Biochemist: What is the target, and where does the binder sit?

Structural biologist: It is a DUF1508 domain-containing protein, possibly just one domain of it. The binder, a nanobody, sits across a helical surface and the neighbouring strands. All structures and binding effects here are inferred by computation, not observed.

Biochemist: These are the sequences, numbered sequentially rather than by an antibody scheme.

Target: MIDYDSSPARYRGTIEVYAERPRVSDWNPPLPFEWRWRCKSRNGQILASGEGYRRKAGALNAIDAMFGSRPFYEYNDCHVVPWRLVIVDRHHDTTTGAVY

Starting binder: EVQLVESGGGLVQAGGSLRLSCAASGSTSSSYAARWYRQAPGKQRELVASILNNGNTFYVDSVKGRFTISRDNAENTLYLQMNSLKPEDTAVYYCWDRYSDNPDDYYWGQGTQVTVSS

Computed backbone of the complex, before any changes:
């Protein structure tokens, strides 16, 4: 579950979502714009990553599928330490949230 | 309706290996994402490993390098190879499988016991 409105006390680490564009000047037609993500520990070590998503929503769905605690919440009603979510869009605007 | 059945659990000595299987029945589509969880006595159920349909994997630190998650899409079977087992790996292991990009389209298995003796 992705929550953009929570203020958790701590995080397990950070999942960064970003758009990647190939070098434009070297290609005709330009390569497609794609969304990527990487999961980092608190120390900044990359724990997992994903690439090749045509849409931001696809990357976010994969993150929820891999890291989300939604089935755990429904089953055990337990306290979960979330991942920090940081999304940088194509215009360099940042959105923050949490992955529970 | 999909039903998930774990198997391969049992009693094993520390340092040993087990291979867990999670067989899906009634499914008409490939897995989108799958996970193994475990629950030790008196503790909360915890994530062990995840695998996406593109093959990307994630492991919690306590099992990284010792456990390998994999999926055979032709057999609709999720696996967990557990090597170098420790007594602290003793738990009931549950599979979880999601069959579409719809986050509500997931199922739990009933669990299989793994006991690691010293």
């Amino acid at each position: 579950m992705i929550d953009y409105d929570s203020s958790p006390a701590r995080y397990r680490g950070t999942i960064e979502v970003y758009a990647e564009r190939p070098r434009v000047s070297d290609w005709n037609p330009p390569l497609p714009f794609e969304w990527r993500w990487r999961c980092k520990s608190r120390n900044g070590q990359i724990l997992a990553s994903g690439e090749g998503y045509r849409r931001k929503a696809g990357a976010l769905n994969a993150i929820d599928a891999m890291f989300g605690s939604r089935p755990f919440y429904e089953y055990n009603d337990c306290h979960v330490v979330p991942w920090r979510l940081v999304i940088v869009d194509r215009h360099h605007d940042t959105t923050t949230g949490a992955v529970y | 309706e999909v039903q998930l059945v774990e198997s391969g659990g049992g009693l094993v000595q520390a340092g040993g290996s087990l291979r867990l299987s999670c067989a899906a029945s009634g499914s008409t589509s490939s897995s989108y994402a799958a996970r193994w969880y475990r629950q030790a006595p008196g503790k909360q159920r915890e994530l062990v490993a995840s695998i996406l349909n593109n093959g990307n994997t994630f492991y919690v630190d306590s099992v990284k390098g010792r456990f390998t998650i994999s999926r055979d899409n032709a057999e609709n079977t999720l696996y967990l190879q557990m090597n170098s087992l420790k007594p602290e790996d003793t738990a009931v292991y549950y599979c979880w499988d999601r069959y579409s990009d719809n986050p509500d389209d997931y199922y739990w298995g009933q669990g299989t016991q793994v006991t690691v003796s010293s």

The first mutant changes the binder's serine 50 to valine, aspartate 101 to serine and aspartate 104 to valine. Does that hurt binding?

Structural biologist: Ser50 hydrogen-bonds to the backbone of target Met66, the Asp101 backbone bonds to target Asn61, and Asp104 forms a salt bridge with target Arg70. Yes, predicted binding suffers badly, and no reliable pose emerges. Valine can replace neither the hydroxyl nor the charge, which may explain it.

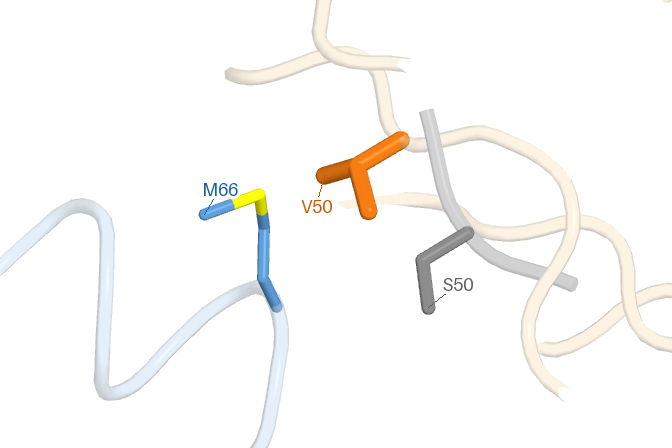
Serine 50 to valine beside Met66, with the old side chain gray, the new one orange and target residues blue. These views use one predicted model apiece and draw its polar contacts as dashes; the text counts only contacts that most of the models share.

Biochemist: Is complex formation favoured or disfavoured by phenylalanine 58 to tyrosine?

Structural biologist: Phe58, in CDR2, lies against a hydrophobic patch of target Leu47, Met66, Phe67 and Trp83. The change is predicted to favour it, and this mutant becomes the parent. Tyr58 keeps those contacts and adds target Ala48, so slightly fuller packing may help.

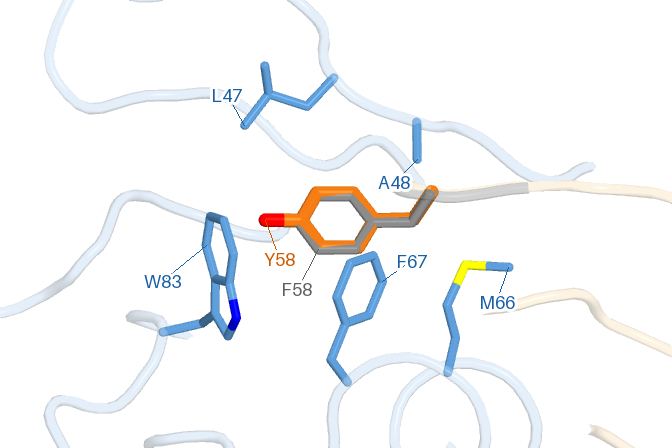
Phenylalanine 58 to tyrosine among target Leu47, Ala48, Met66, Phe67 and Trp83.

Biochemist: Do leucine 52 to aspartate, tyrosine 58 to valine and proline 103 to valine improve binding?

Structural biologist: Leu52 rests on target Met66, Tyr58 covers the patch, and Pro103 meets target Arg70. No, modelled binding is far worse, without a dependable pose. Placing a charge beside methionine and removing the ring are both plausible causes.

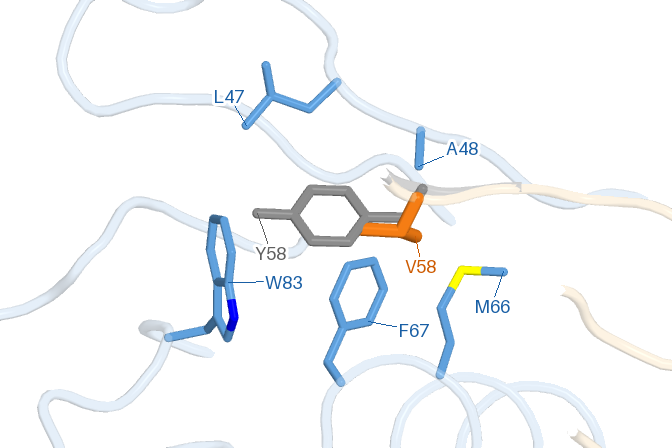
Tyrosine 58 to valine, overlaid on the parent's pose, near target Leu47, Met66, Phe67 and Trp83.

Biochemist: Would one expect arginine 98 to tyrosine to bind less well than the parent?

Structural biologist: Arg98, in CDR3, hydrogen-bonds to target Asn61 and pairs with target Asp64. Yes, much weaker binding is expected, and the binder's placement becomes uncertain. This lone change suggests that Asp64 needs a positive partner, which a neutral ring cannot be.

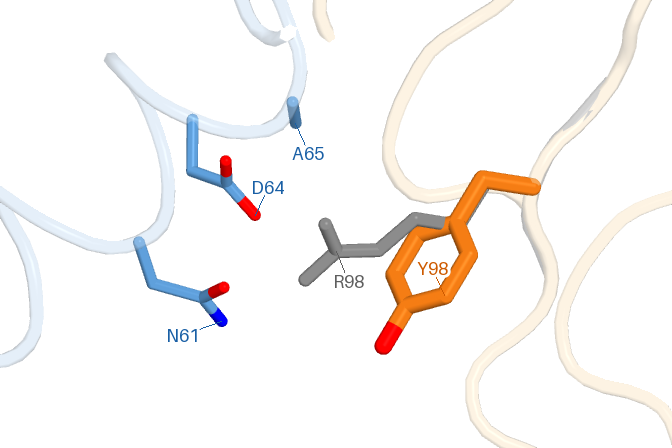
Arginine 98 to tyrosine, overlaid on the parent's pose, near target Asn61, Asp64 and Ala65.

Biochemist: Is tyrosine 58 to valine, on its own, bad news?

Structural biologist: The ring spans target Leu47, Ala48, Met66, Phe67 and Trp83. Yes, very bad news for predicted binding, with no convincing complex. Valine is hydrophobic but probably too short to cover that surface.

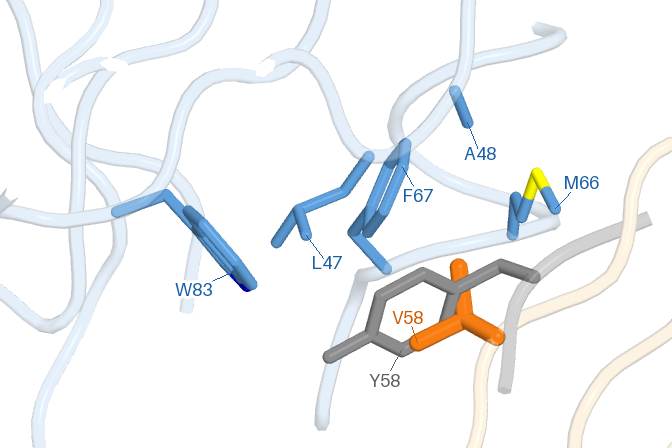
Tyrosine 58 to valine among target Leu47, Ala48, Met66, Phe67 and Trp83.

Biochemist: Do leucine 52 to glutamate, threonine 57 to valine and proline 103 to tyrosine hurt binding?

Structural biologist: Leu52 contacts target Met66, Thr57 grazes Leu47, Ala48 and Met66, and Pro103 lies against Arg70. Yes, computed binding drops sharply, leaving no trustworthy pose. An acid at 52 again looks unsuited to methionine, though both such mutants also lose Pro103.

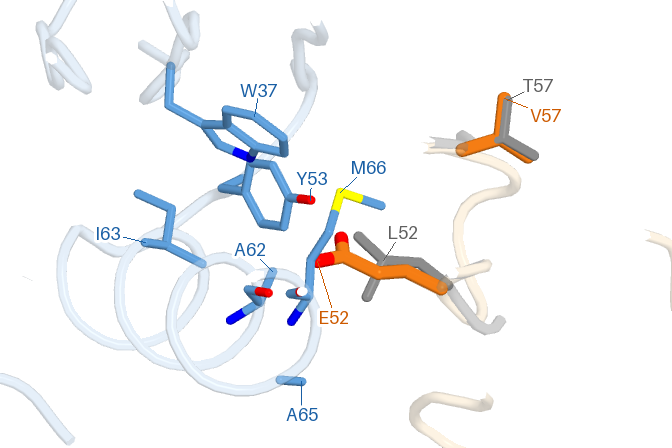
Leucine 52 to glutamate and threonine 57 to valine, overlaid on the parent's pose, near target Trp37, Tyr53, Ala65 and Met66.

Biochemist: Is the complex favoured or disfavoured by asparagine 56 to histidine, tyrosine 58 to tryptophan and tryptophan 96 to tyrosine?

Structural biologist: Asn56 bonds to the backbone of target Ser49, Tyr58 occupies the patch, and Trp96 packs against target Pro71. It is strongly disfavoured in the prediction, with no settled arrangement. Tryptophan may be too bulky at 58, but disturbing either other contact could also be responsible.

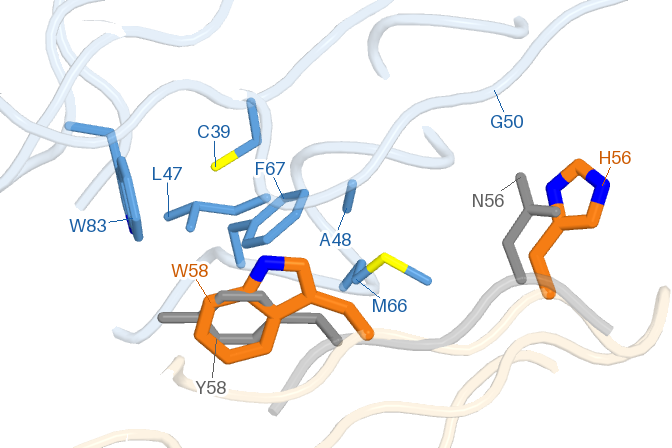
Tyrosine 58 to tryptophan and asparagine 56 to histidine near target Leu47, Ala48, Met66, Phe67 and Trp83.

Biochemist: Do serine 31 to phenylalanine, threonine 57 to alanine and tyrosine 58 to phenylalanine improve binding?

Structural biologist: Ser31 has no lasting target contact, Thr57 skims the patch, and Tyr58 covers it. Yes, predicted binding goes up, making this the parent. Phe31 also lacks steady contacts, Ala57 brushes target Ala48 and Met66, and Phe58 keeps all the tyrosine's partners. The hydroxyl seems dispensable, but the contacts don't explain the gain.

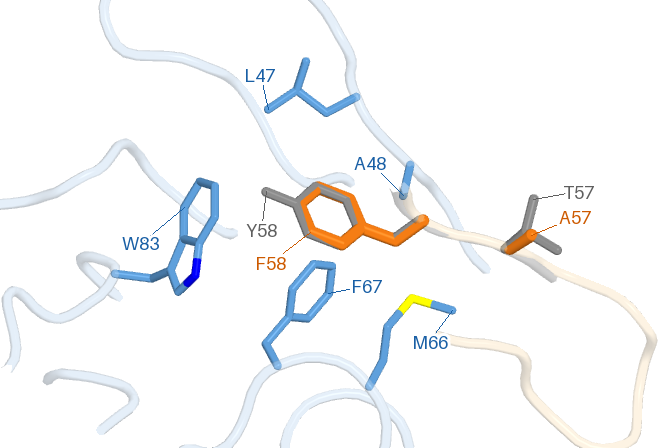
Tyrosine 58 to phenylalanine and threonine 57 to alanine near target Leu47, Ala48, Met66, Phe67 and Trp83.

Biochemist: Would one expect weaker binding from tyrosine 32 to leucine, alanine 57 to methionine and phenylalanine 58 to isoleucine?

Structural biologist: Tyr32, in CDR1, bonds to target Asn61 and packs against it and Ala65, while Ala57 borders the patch under Phe58. Yes, far weaker binding is expected, and no pose is credible. Losing two rings probably costs packing, and methionine may crowd the edge.

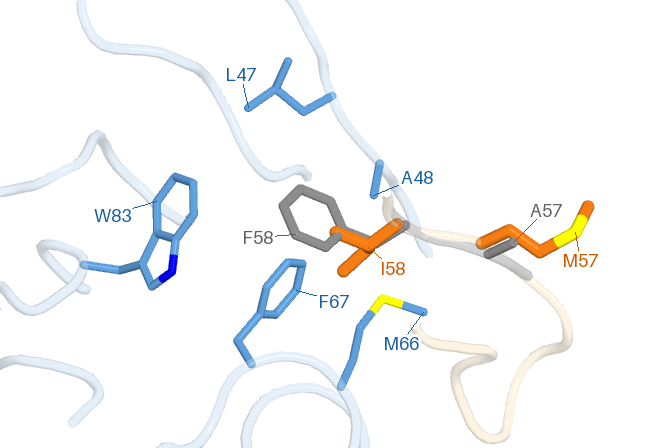
Phenylalanine 58 to isoleucine and alanine 57 to methionine, overlaid on the parent's pose, near target Leu47, Met66, Phe67 and Trp83.

Biochemist: Is alanine 57 to threonine alone bad news?

Structural biologist: Ala57 only brushes target Ala48 and Met66. Yes, modelled binding is worse. Thr57 makes the same faint contacts, so they offer no explanation. Perhaps a small side chain lets CDR2 settle more comfortably.

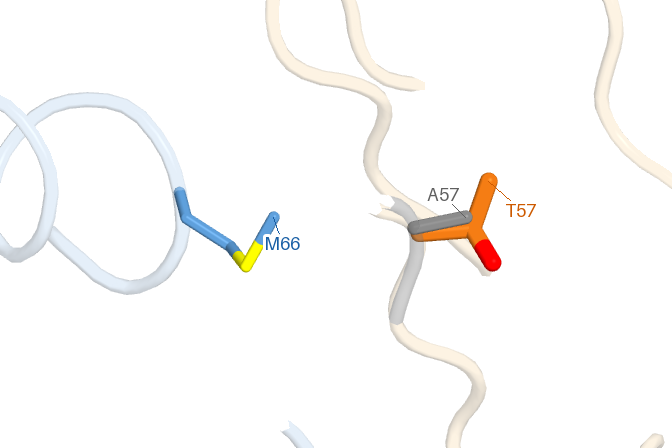
Alanine 57 to threonine beside target Met66.

Biochemist: Do phenylalanine 58 to valine, arginine 98 to serine and aspartate 104 to asparagine hurt binding?

Structural biologist: Phe58 covers the patch, Arg98 engages target Asn61, Asp64 and Ala65, and Asp104 pairs with target Arg70. Yes, predicted binding falls steeply, with no reliable placement. The ring and both salt-bridging charges go together, so their costs cannot be separated.

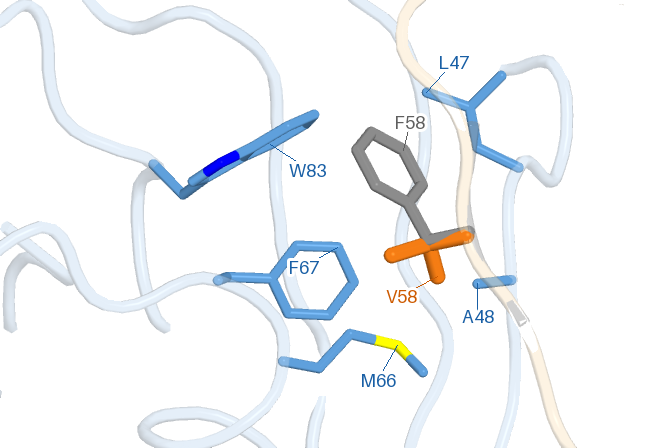
Phenylalanine 58 to valine, overlaid on the parent's pose, near target Leu47, Met66, Phe67 and Trp83.

Biochemist: Is the complex favoured or disfavoured by asparagine 53 to aspartate, asparagine 54 to proline and alanine 57 to threonine?

Structural biologist: The binder's Asn53 has no steady partner, Asn54 grazes target Tyr53, and Ala57 borders the patch. The prediction disfavours it heavily. Neither Asp53 nor Pro54 holds a contact, Thr57 remains marginal, and Phe58 loses target Met66. Proline may distort the loop, adding to threonine's cost.

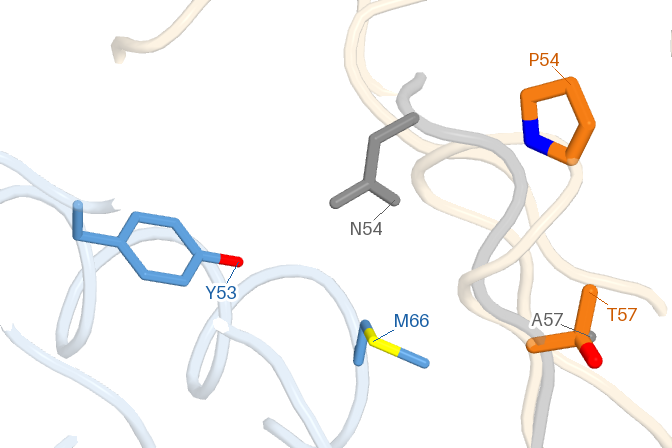
Alanine 57 to threonine and asparagine 54 to proline near target Tyr53 and Met66.

Biochemist: Do serine 50 to glycine, phenylalanine 58 to leucine and aspartate 104 to threonine improve binding?

Structural biologist: Ser50 bonds to the backbone of target Met66, Phe58 covers the patch, and Asp104 pairs with target Arg70. No, computed binding is much worse, and the pose is unresolved. Losing the hydroxyl, the flat ring or the charge could each contribute.

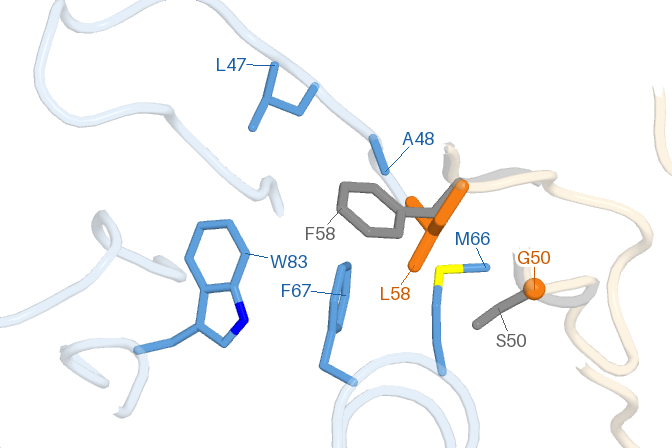
Phenylalanine 58 to leucine and serine 50 to glycine, overlaid on the parent's pose, near target Leu47, Met66, Phe67 and Trp83.

Biochemist: Would one expect weaker binding from threonine 28 to asparagine, asparagine 53 to aspartate and asparagine 54 to serine?

Structural biologist: Of these, only Asn54 reaches the target, brushing its Tyr53. No, better binding is expected, and this becomes the parent. None of the new residues makes a lasting contact, so any benefit is presumably indirect, perhaps through loop shape.

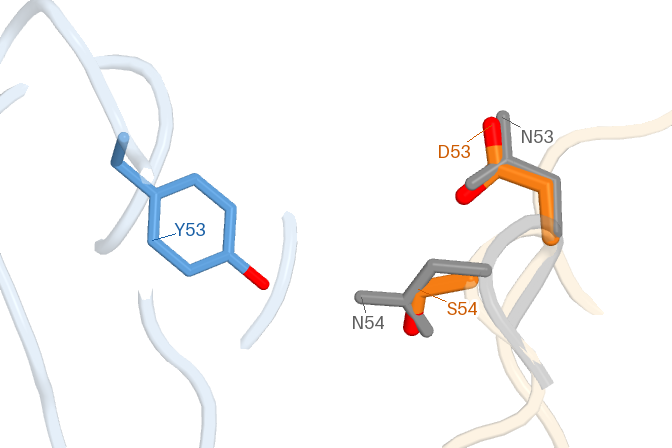
Asparagine 54 to serine and asparagine 53 to aspartate near target Tyr53.

Biochemist: Are asparagine 28 to threonine, aspartate 53 to serine and alanine 57 to threonine bad news?

Structural biologist: Asn28 and Asp53 have no steady target partners, while Ala57 skims target Leu47, Ala48 and Met66. Yes, predicted binding is far worse, with no dependable pose. Thr57 may contribute, as it does alone, but such faint contacts don't explain so large a loss.

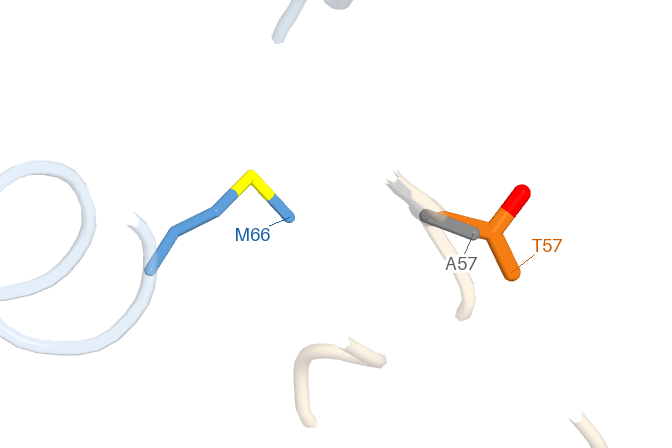
Alanine 57 to threonine, overlaid on the parent's pose, beside target Met66.

Biochemist: Do tyrosine 32 to histidine, alanine 33 to tryptophan and tyrosine 106 to arginine hurt binding?

Structural biologist: Tyr32 packs against target Asn61 and Ala65 and bonds to the Ala62 backbone. Ala33 touches target Ala65, and Tyr106 bonds to target Glu74. Yes, modelled binding suffers greatly, and no convincing complex forms. Tryptophan may not fit where alanine meets the helix, though no change is isolated.

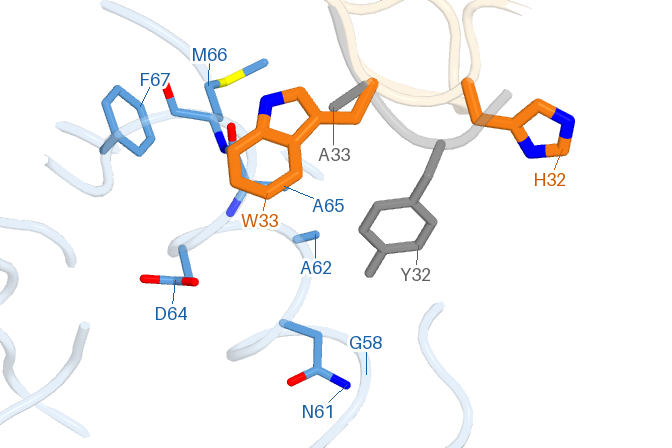
Alanine 33 to tryptophan and tyrosine 32 to histidine, overlaid on the parent's pose, near target Asn61, Ala62, Ala65 and Met66.

Biochemist: Which design is best overall?

Structural biologist: The one carrying threonine 28 to asparagine, serine 31 to phenylalanine, asparagine 53 to aspartate, asparagine 54 to serine and threonine 57 to alanine. Its predicted binding is far better than the start's, with moderate confidence in the interface.

Final binder: EVQLVESGGGLVQAGGSLRLSCAASGSNSSFYAARWYRQAPGKQRELVASILDSGNAFYVDSVKGRFTISRDNAENTLYLQMNSLKPEDTAVYYCWDRYSDNPDDYYWGQGTQVTVSS

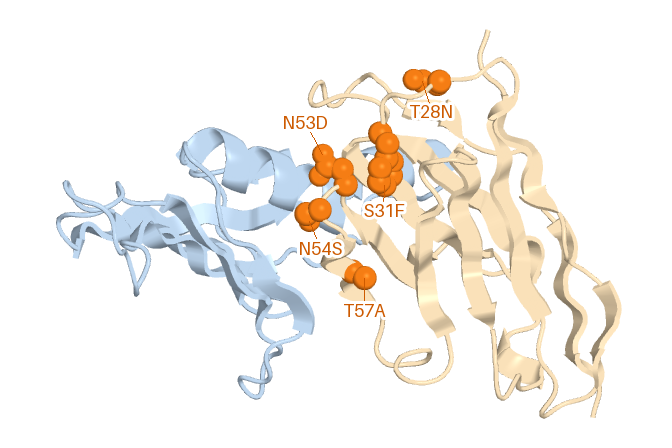
The final complex, target pale blue and binder pale orange, with side chains that differ from the start as orange spheres.

Biochemist: So what does this target want from a binder?

Structural biologist: The predictions favour phenylalanine or tyrosine at binder position 58, over target Leu47, Met66, Phe67 and Trp83, and arginine at 98, opposite target Asp64. Alanine beats threonine at 57. Single changes support each of these.

Less directly, they favour keeping Asp104 against target Arg70, Tyr32 and a small Ala33 against Ala65, and Leu52 against Met66. Binder Arg35, Ser50 and Asn56 supply hydrogen bonds to the target backbone, Tyr106 bonds to Glu74, and Trp96 and Trp108 cover Pro71.

The modelled gains accumulate at the periphery, around a preserved core. The predictions argue against valine at 58 and tyrosine at 98 and, more tentatively, against other aliphatic residues or tryptophan at 58, acids at 52, bulk at 33, proline at 54 and losing the charge at 104.